Fitting a helical minibinder to a DUF503 protein

The surface this binder covers is mostly the face of a β-sheet, where alanine, valine and glycine lie among larger aromatic and charged side chains. It belongs to a DUF503 domain-containing protein from an Eisenbacteria bacterium, and the binder is a helical miniprotein of 80 residues. All structures and outcomes here come from computation, with nothing measured in the lab.

Target sequence: MFYAVGRLDLQIPGSQSLKEKRSVIGALKARLAQRLHCAVAEVDHQDLLQRSALGVAFVVSGPAAGANALEAARREVEQDPRAWVIDFATHVAALGDESSQWSWEDDEENG

Starting binder sequence: QKFYFNISFKFAEKILKPLLNQSEQNNIEVVIVVLQMLISFYIEILKNAKGLSKKQIERTKKKLKKRKELLKSVLKLKKS

Computed backbone of the complex, before any changes:
Amino acid sequence: MFYAVGRLDLQIPGSQSLKEKRSVIGALKARLAQRLHCAVAEVDHQDLLQRSALGVAFVVSGPAAGANALEAARREVEQDPRAWVIDFATHVAALGDESSQWSWEDDEENG
Amino acid sequence: QKFYFNISFKFAEKILKPLLNQSEQNNIEVVIVVLQMLISFYIEILKNAKGLSKKQIERTKKKLKKRKELLKSVLKLKKS
């Protein structure tokens, strides 16, 4: 198992308010989650009218699949004319032991 | 059966530990992204707390606070 994490740095040149930016960013997040089934969140520049950064994460079968998933995320964002990708930082690595089960029982989690 | 990417916050927590143990400069940017994503996920979980017990809500709030404090520390290291 591998994981892929990316940070997309965005410019939203037509945005003149945080409300307008939230509309563009909300649409991008929804499309990424729906079409690529990835975890996605705004990770920086929440207070800037014309900037944003989106984090994306994937669980994939291998390093090539991770690279392909990250490229697909970039291409999804680039299809929206309201946003410009100005930087894209990526990381793909092997995942150690993993659990397929989600649990709220975190008593074994010792820091 | 859902794929692992549908359990994003547990996945992000699972990869955080190895990244923190490595303390390499290349990993600090990934740690920041993962922490920021975790914070966003915990906030969403708390907004949609339907079906969560009182104990689960309290644990989620503690994790959110812990991750915000850790992010502040990591951001200071990046600036140094």
């Amino acid at each position: 198992m591998f994981y892929a994490v990316g940070r997309l740095d965005l410019q939203i040149p037509g945005s003149q308010s945080l409300k307008e930016k939230r509309s563009v960013i909300g649409a991008l997040k929804a499309r990424l989650a729906q079409r690529l089934h990835c975890a996605v969140a705004e990770v920086d520049h929440q207070d800037l009218l014309q900037r944003s950064a989106l984090g994306v994460a994937f669980v994939v079968s291998g390093p090539a699949a991770g690279a392909n998933a990250l490229e697909a995320a970039r291409r999804e964002v680039e299809q929206d004319p309201r946003a410009w990708v100005i930087d894209f930082a990526t990381h793909v690595a092997a995942l150690g032991d993993e659990s397929s089960q989600w649990s709220w029982e975190d008593d074994e989690e010792n820091g | 059966q859902k794929f692992y990417f549908n359990i994003s916050f547990k996945f992000a927590e699972k990869i955080l530990k190895p990244l923190l143990n490595q303390s390499e400069q290349n990993n600090i940017e990934v740690v920041i992204v993962v922490l920021q994503m975790l914070i966003s996920f915990y906030i969403e979980i708390l907004k949609n707390a339907k079906g969560l017990s009182k104990k689960q809500i309290e644990r989620t709030k503690k994790k959110l606070k812990k991750r915000k404090e850790l992010l502040k520390s990591v951001l200071k290291l990046k600036k140094s």

Each candidate makes its changes to the template, meaning the best binder so far.

Q: Binder Tyr4, in helix 1, has no consistent contact with the target. What does Tyr4→Phe do?

A: It is predicted to destabilize the complex, and no reliable binding arrangement emerges. Only a hydroxyl is removed, and the contacts do not explain why that matters.

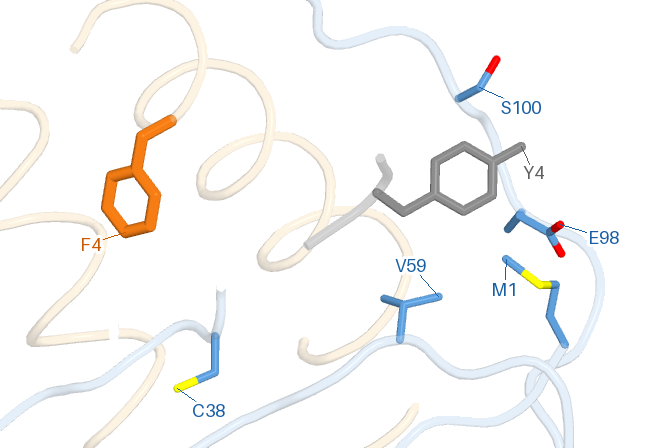
Tyr4→Phe with target Cys38 and Val59; in the close-ups, the old side chain is gray, the new one orange and target residues blue. Each close-up shows one of several predicted models, with close polar atoms joined by dashes; the discussion ignores those that don't recur across predictions.

Q: Binder Phe9 in helix 1 grazes target Trp102, while Lys63 in helix 3 has no regular partner. What about Phe9→Trp with Lys63→Tyr?

A: The pair is predicted to destabilize the complex, leaving the binder's placement uncertain. Either new ring might disturb the binder's own packing.

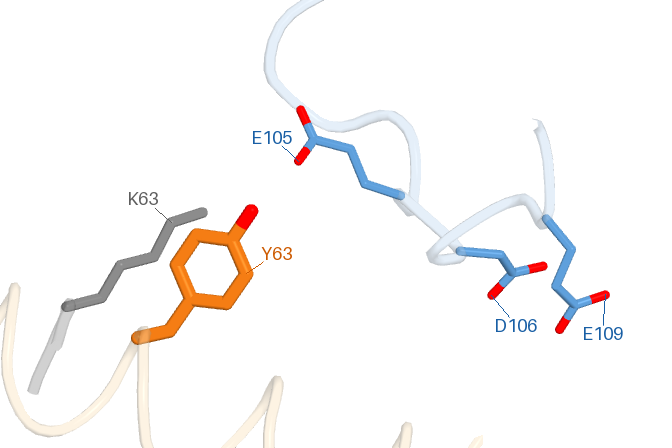
Lys63→Tyr with target Glu105, Asp106 and Glu109.

Q: From helix 2, binder Met37 lies across target Ala39 to Ala41 and Gly55 to Ala57. How does Met37→Thr fare?

A: Destabilization is predicted, with no dependable pose. Methionine's long, flexible chain suits this patch of small residues, and short, polar threonine probably cannot cover it.

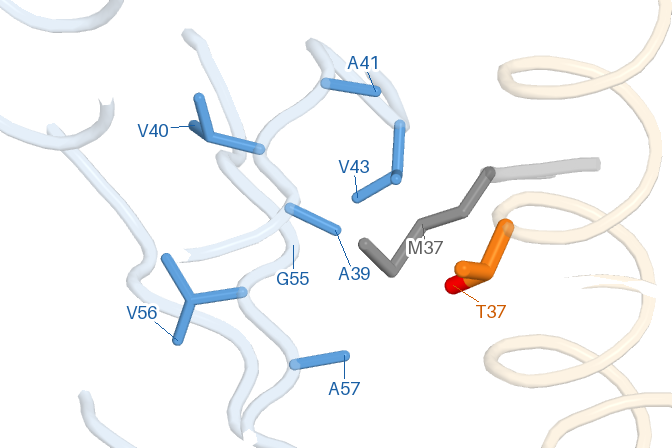
Met37→Thr with target Ala39, Ala41, Gly55 and Ala57.

Q: Binder Glu13 in helix 1 makes no lasting contact, and Phe41 in helix 2 rests on target Ala39. What follows from Glu13→Tyr and Phe41→Tyr?

A: Together they are predicted to destabilize the complex, and the new contacts are unclear. A hydroxyl at position 41 may be costly to bury, but either change could be responsible.

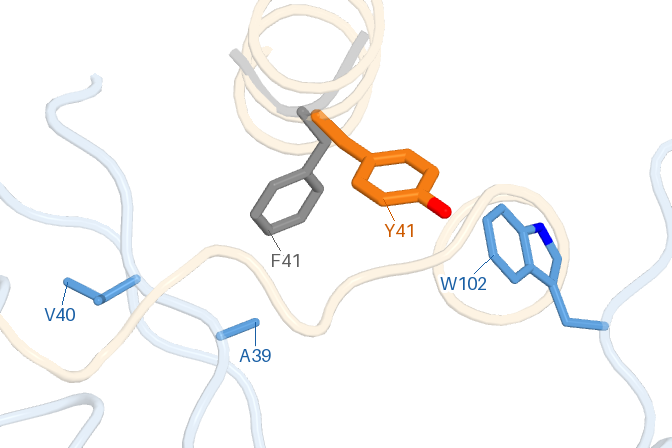
Phe41→Tyr with target Ala39, Val40 and Trp102.

Q: What if binder Phe9, which brushes target Trp102, is changed alone, as Phe9→Gln?

A: Glutamine is predicted to destabilize the complex, and the binder finds no convincing position. With so little target contact to lose, this site may need a hydrophobic side chain to support the binder's fold.

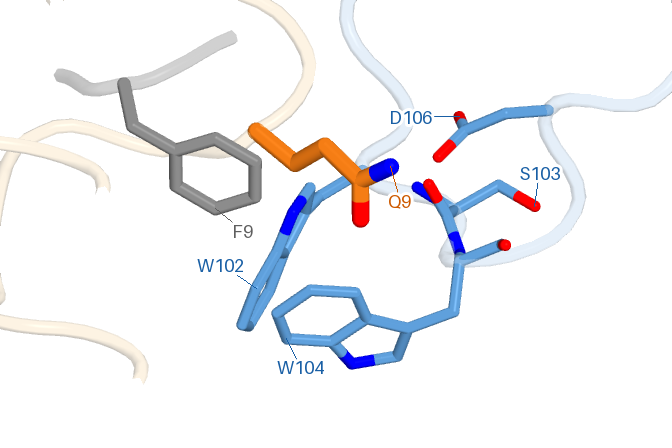
Phe9→Gln with target Trp102 and Trp104.

Q: Neither Phe5 in binder helix 1 nor Lys63 in helix 3 consistently meets the target. What happens with Phe5→Ala and Lys63→Arg?

A: The prediction is a destabilized complex of uncertain geometry. Removing the ring could leave a cavity within the binder, although this candidate cannot separate the two changes.

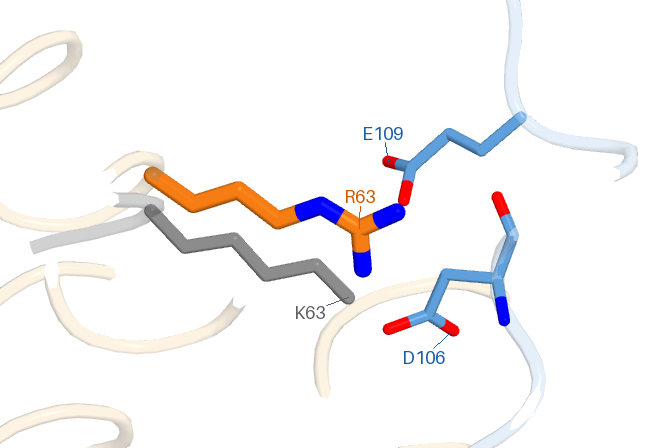
Lys63→Arg with target Asp106 and Glu109.

Q: In helix 1, binder Lys10 leans on target Trp102, while Lys14 touches target Glu98 and hydrogen-bonds to the backbone there and at Asp97. What do Lys10→Gln and Lys14→Met bring?

A: They are predicted to stabilize the complex, and both enter the template. The binder shifts, Gln10 holds no regular contact, and Met14 meets target Val59. Binder Pro18 reaches target Leu95 and binder Phe41 adds target Val40 and Ala41, while binder Phe11 leaves target Tyr3. New hydrophobic contact plausibly outweighs the lost hydrogen bonds, though the credit belongs to the pair.

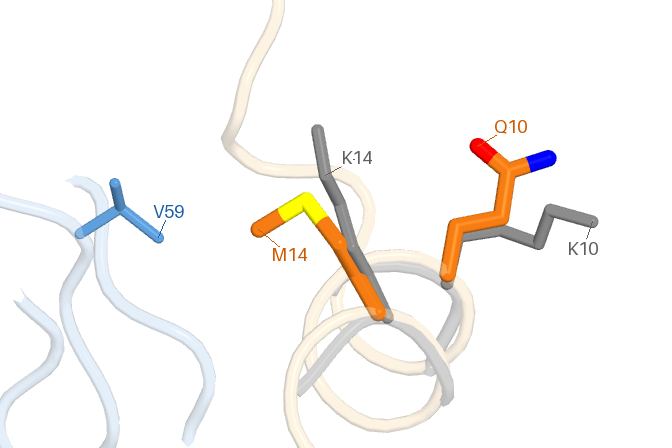
Lys14→Met and Lys10→Gln with target Val59.

Q: Binder Glu13 now skims target Trp104, and Val30 in helix 2 sits against target Val5 and His91. How do Glu13→Arg and Val30→Asn perform?

A: This candidate is predicted to destabilize the complex greatly and yields no trustworthy pose. Polar asparagine may be a poor neighbor for target Val5, and the charge reversal could also contribute.

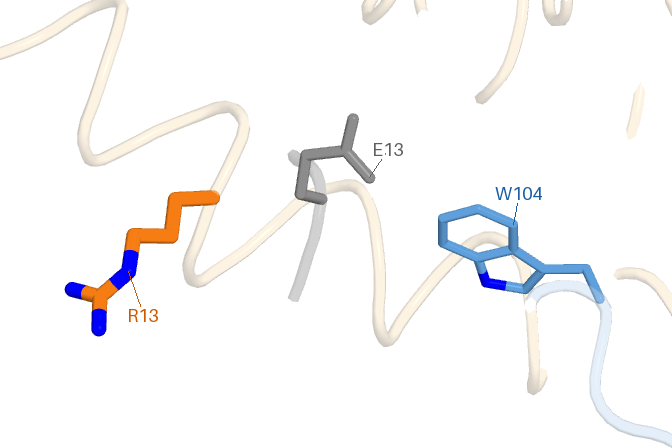
Glu13→Arg with target Trp104.

Q: Binder Gln36 in helix 2 touches target Val43 and hydrogen-bonds to its backbone. What if Gln36→Lys accompanies Val30→Pro, at the site facing target Val5 and His91?

A: The combination is predicted to stabilize the complex and becomes the template. The pose moves, yet Pro30 keeps the same partners and Lys36 keeps the contact and hydrogen bond, despite approaching the positive charge of target Arg7. Proline might help set the start of helix 2, but the contacts offer no clear explanation.

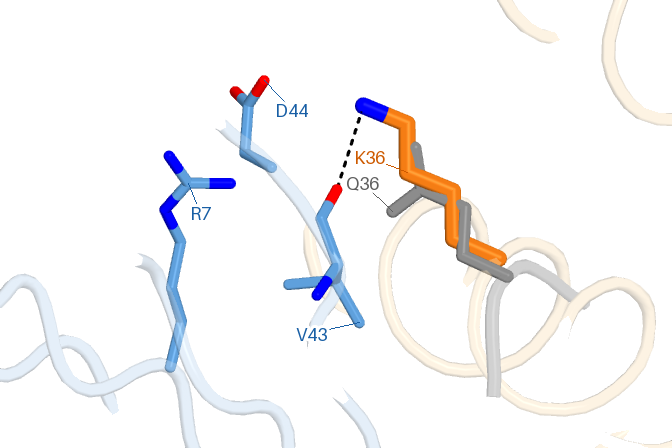
Gln36→Lys with target Arg7, Val43 and Asp44.

Q: Binder Ser8 in helix 1 lies against target Ala39. What is the effect of Ser8→Asn?

A: Predicted stability is about the same, so serine stays. Asn8 touches target Cys38 as well as Ala39, and binder Lys63 reaches target Asp107, but these additions seem to be worth little.

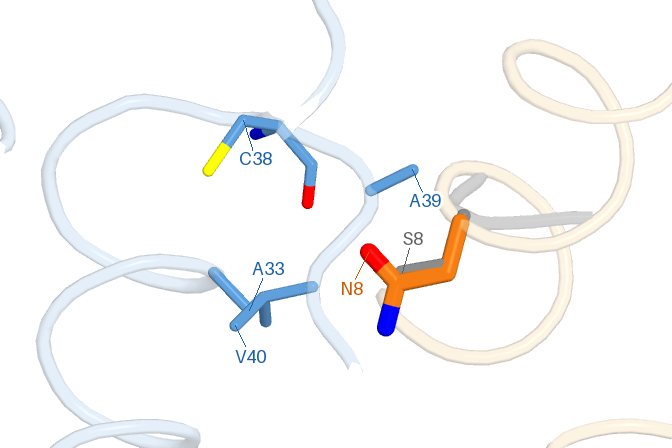
Ser8→Asn with target Cys38 and Ala39.

Q: In the current template, binder Tyr4 rests on Ala33 in a target helix. What does Tyr4→Ile do?

A: It leaves predicted stability essentially unchanged and is not kept. Ile4 only grazes target Ala33 and Gln34, while binder Ser8 gains a hydrogen bond to the backbone of target Cys38. The loss and gain may cancel.

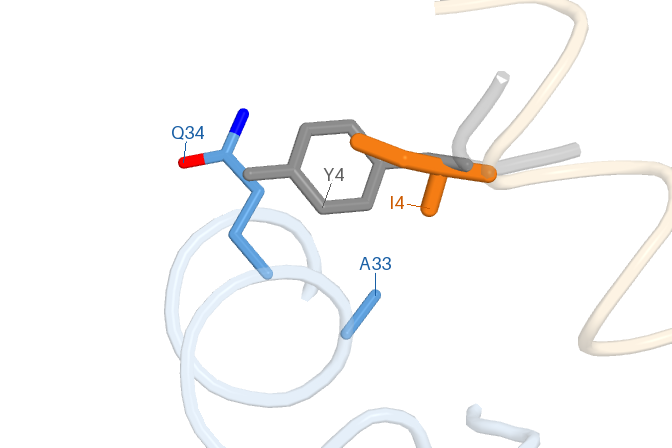
Tyr4→Ile with target Ala33 and Gln34.

Q: Binder Gln22, in a loop, lies against target Tyr3 and hydrogen-bonds to it and to the backbone of target Ala94. Binder Met37 covers target Ala39 to Ala41, Gly55 and Val56. What about Gln22→Val with Met37→Val?

A: A large destabilization is predicted. Val22 merely brushes target Tyr3, and Val37 retains only target Gly55. As the binder moves, its Asn27 loses a hydrogen bond to target His91 and its Phe41 leaves target Val40 and Ala41. Like threonine, valine looks too short for position 37, though the lost loop bonds may matter too.

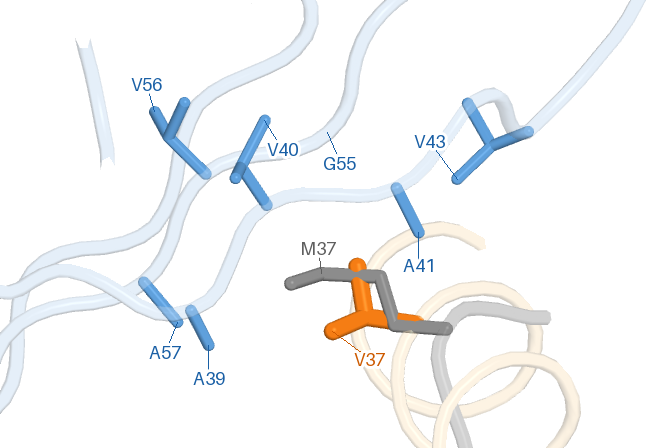
Met37→Val with target Ala39, Ala41, Gly55 and Val56.

Q: Binder Phe11 in helix 1 contacts target Val59. How does Phe11→Val fare?

A: Valine is predicted to stabilize the complex and is carried forward. It settles against target Ala39, Ala57 and Phe58. A compact hydrophobic side chain probably fits this part of the sheet more easily than a bulky ring.

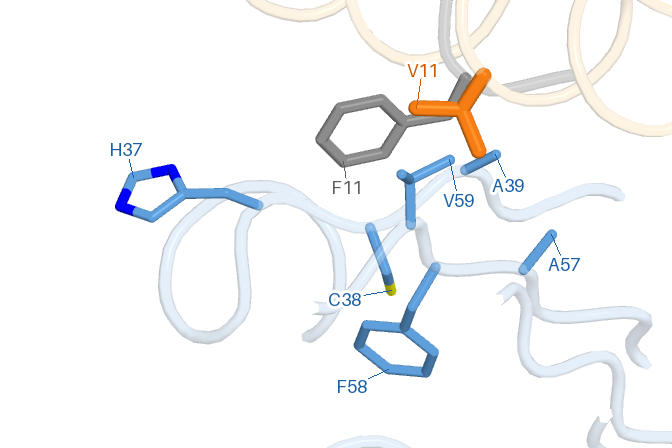
Phe11→Val with target Ala39, Ala57, Phe58 and Val59.

Q: Binder Lys36 hydrogen-bonds to the backbone of target Val43, and binder Phe41 covers target Val40 and Ala41. What comes of Lys36→Tyr and Phe41→Tyr?

A: They are predicted to destabilize the complex. Tyr36 touches target Val43 without the hydrogen bond, while Tyr41 forms one to the backbone of target Val40. That new bond may not repay the lost one and the reduced nonpolar packing.

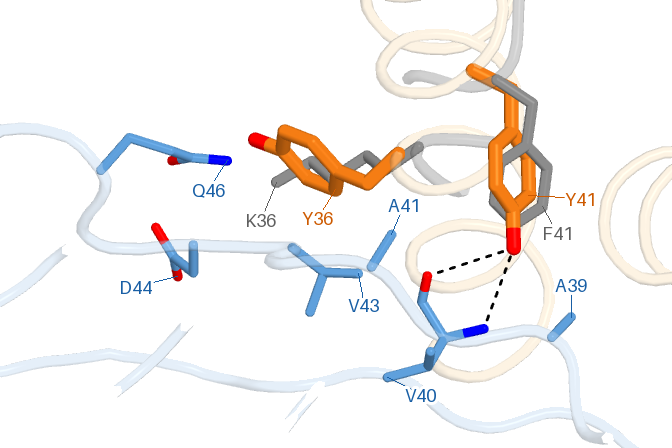
Lys36→Tyr and Phe41→Tyr with target Val40, Ala41 and Val43.

Q: Binder Leu19 in helix 1 presses against target Tyr3, and Ser40 in helix 2 lightly touches target Ala41. What happens with Leu19→Glu and Ser40→Glu?

A: The pair is predicted to destabilize the complex severely, with no well-defined binding arrangement. Both changes put charge beside largely nonpolar surface, where shedding water is likely to be expensive.

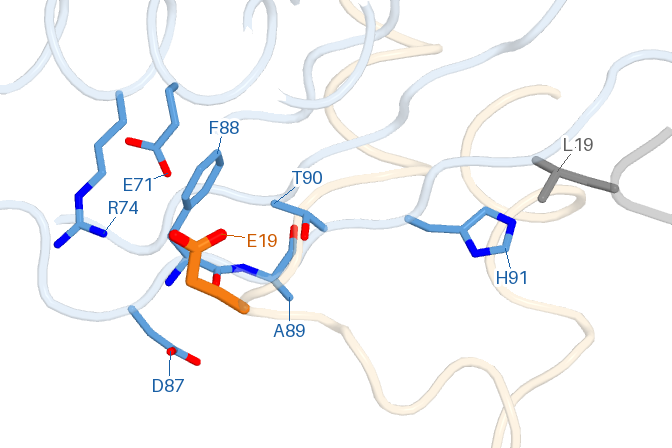
Leu19→Glu with target Phe88, Ala89 and His91.

Q: Binder Lys17 in helix 1 and Gln56 in helix 3 make glancing contact with target Ser100 and Trp104, respectively. What do Lys17→Tyr and Gln56→Phe do?

A: Predicted stability holds about level, and the template stands. Tyr17 lies against target Trp104, while Phe56 finds no lasting partner. Contact with this end of the target chain may contribute little.

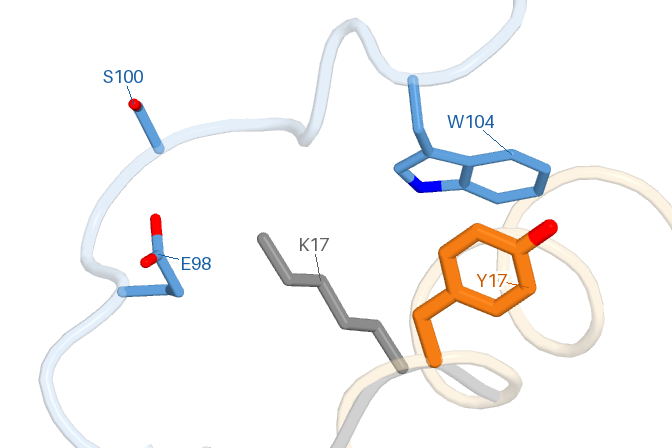
Lys17→Tyr with target Glu98, Ser100 and Trp104.

Q: Binder Lys36 touches target Val43 and bonds to its backbone, whereas Lys55 in helix 3 has no regular target contact. How do Lys36→Met and Lys55→Leu perform?

A: They are predicted to destabilize the complex strongly. Met36 still touches target Val43 but cannot donate the hydrogen bond, and Leu55 gains no partner. As with tyrosine at position 36, the missing bond is a likely cause, although an effect of Leu55 cannot be excluded.

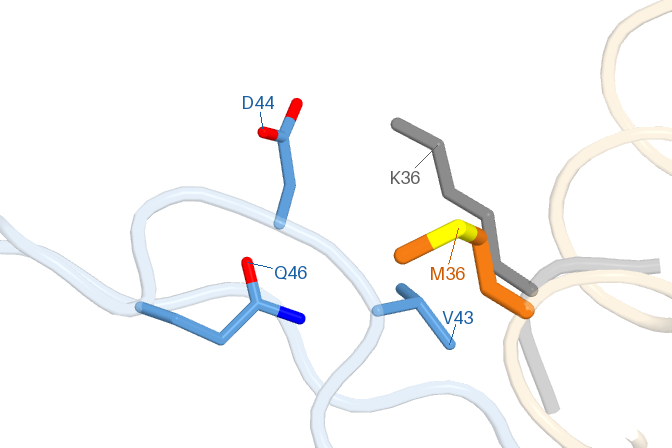
Lys36→Met with target Val43, Asp44 and Gln46.

Q: Binder Phe9 now rests against target Trp102. What does Phe9→Ile do?

A: Isoleucine is predicted to stabilize the complex and joins the template. It has no consistent target contact, but the binder repositions: its Pro18 gains target Tyr3, while its Val11 loses target Ala39 and Phe58. The benefit may be indirect, since isoleucine stays hydrophobic, unlike glutamine, without tryptophan's bulk.

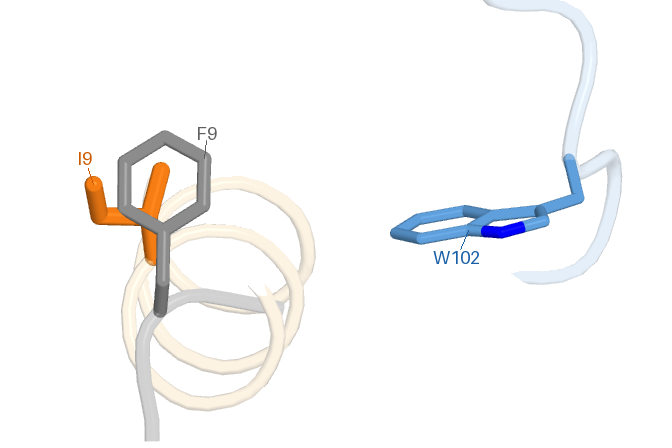
Phe9→Ile with target Trp102.

That candidate is the best design overall, combining Phe9→Ile, Lys10→Gln, Phe11→Val, Lys14→Met, Val30→Pro and Gln36→Lys. Together, these changes are predicted to stabilize the complex greatly relative to the start.

Final binder sequence: QKFYFNISIQVAEMILKPLLNQSEQNNIEPVIVVLKMLISFYIEILKNAKGLSKKQIERTKKKLKKRKELLKSVLKLKKS

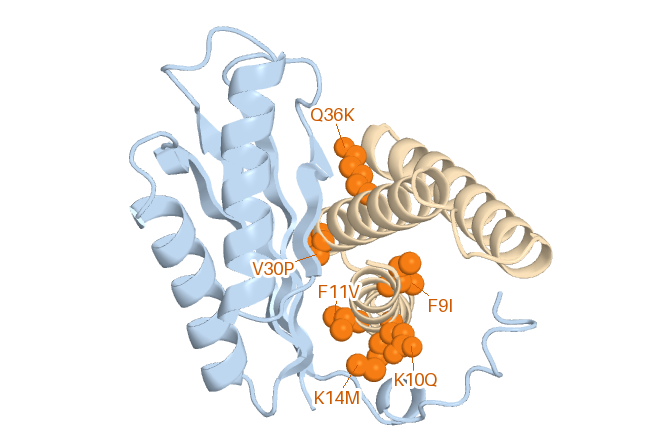
The final complex, with the target pale blue, the binder pale orange and side chains that differ from the start as orange spheres.

For this target, the predictions favor a mostly hydrophobic face spread over two binder helices. On helix 2, long, flexible Met37 spans the small residues around target Ala41 and Gly55, with the nonpolar ring of Phe41 alongside, while binder Pro30, Val33 and Val34 gather around target Val5. On helix 1, compact Val11 meets target Ala57, and binder Met14, Ile15, Pro18 and Leu19 cover the patch formed by target Tyr3, Val59 and Leu95. Binder position 9 does best with isoleucine among the residues tried, apparently in a supporting role.

The favored designs also keep polar contacts: lysine or glutamine at binder position 36 donates a hydrogen bond to the backbone of target Val43, and binder Gln22 bonds to target Tyr3. Single changes argue against a short, polar residue at binder position 37, a polar one at 9 and phenylalanine at 4. Paired changes suggest, less firmly, avoiding charge at 19 and 40, asparagine at 30, tyrosine at 41, and side chains that give up the hydrogen bonds at 22 and 36.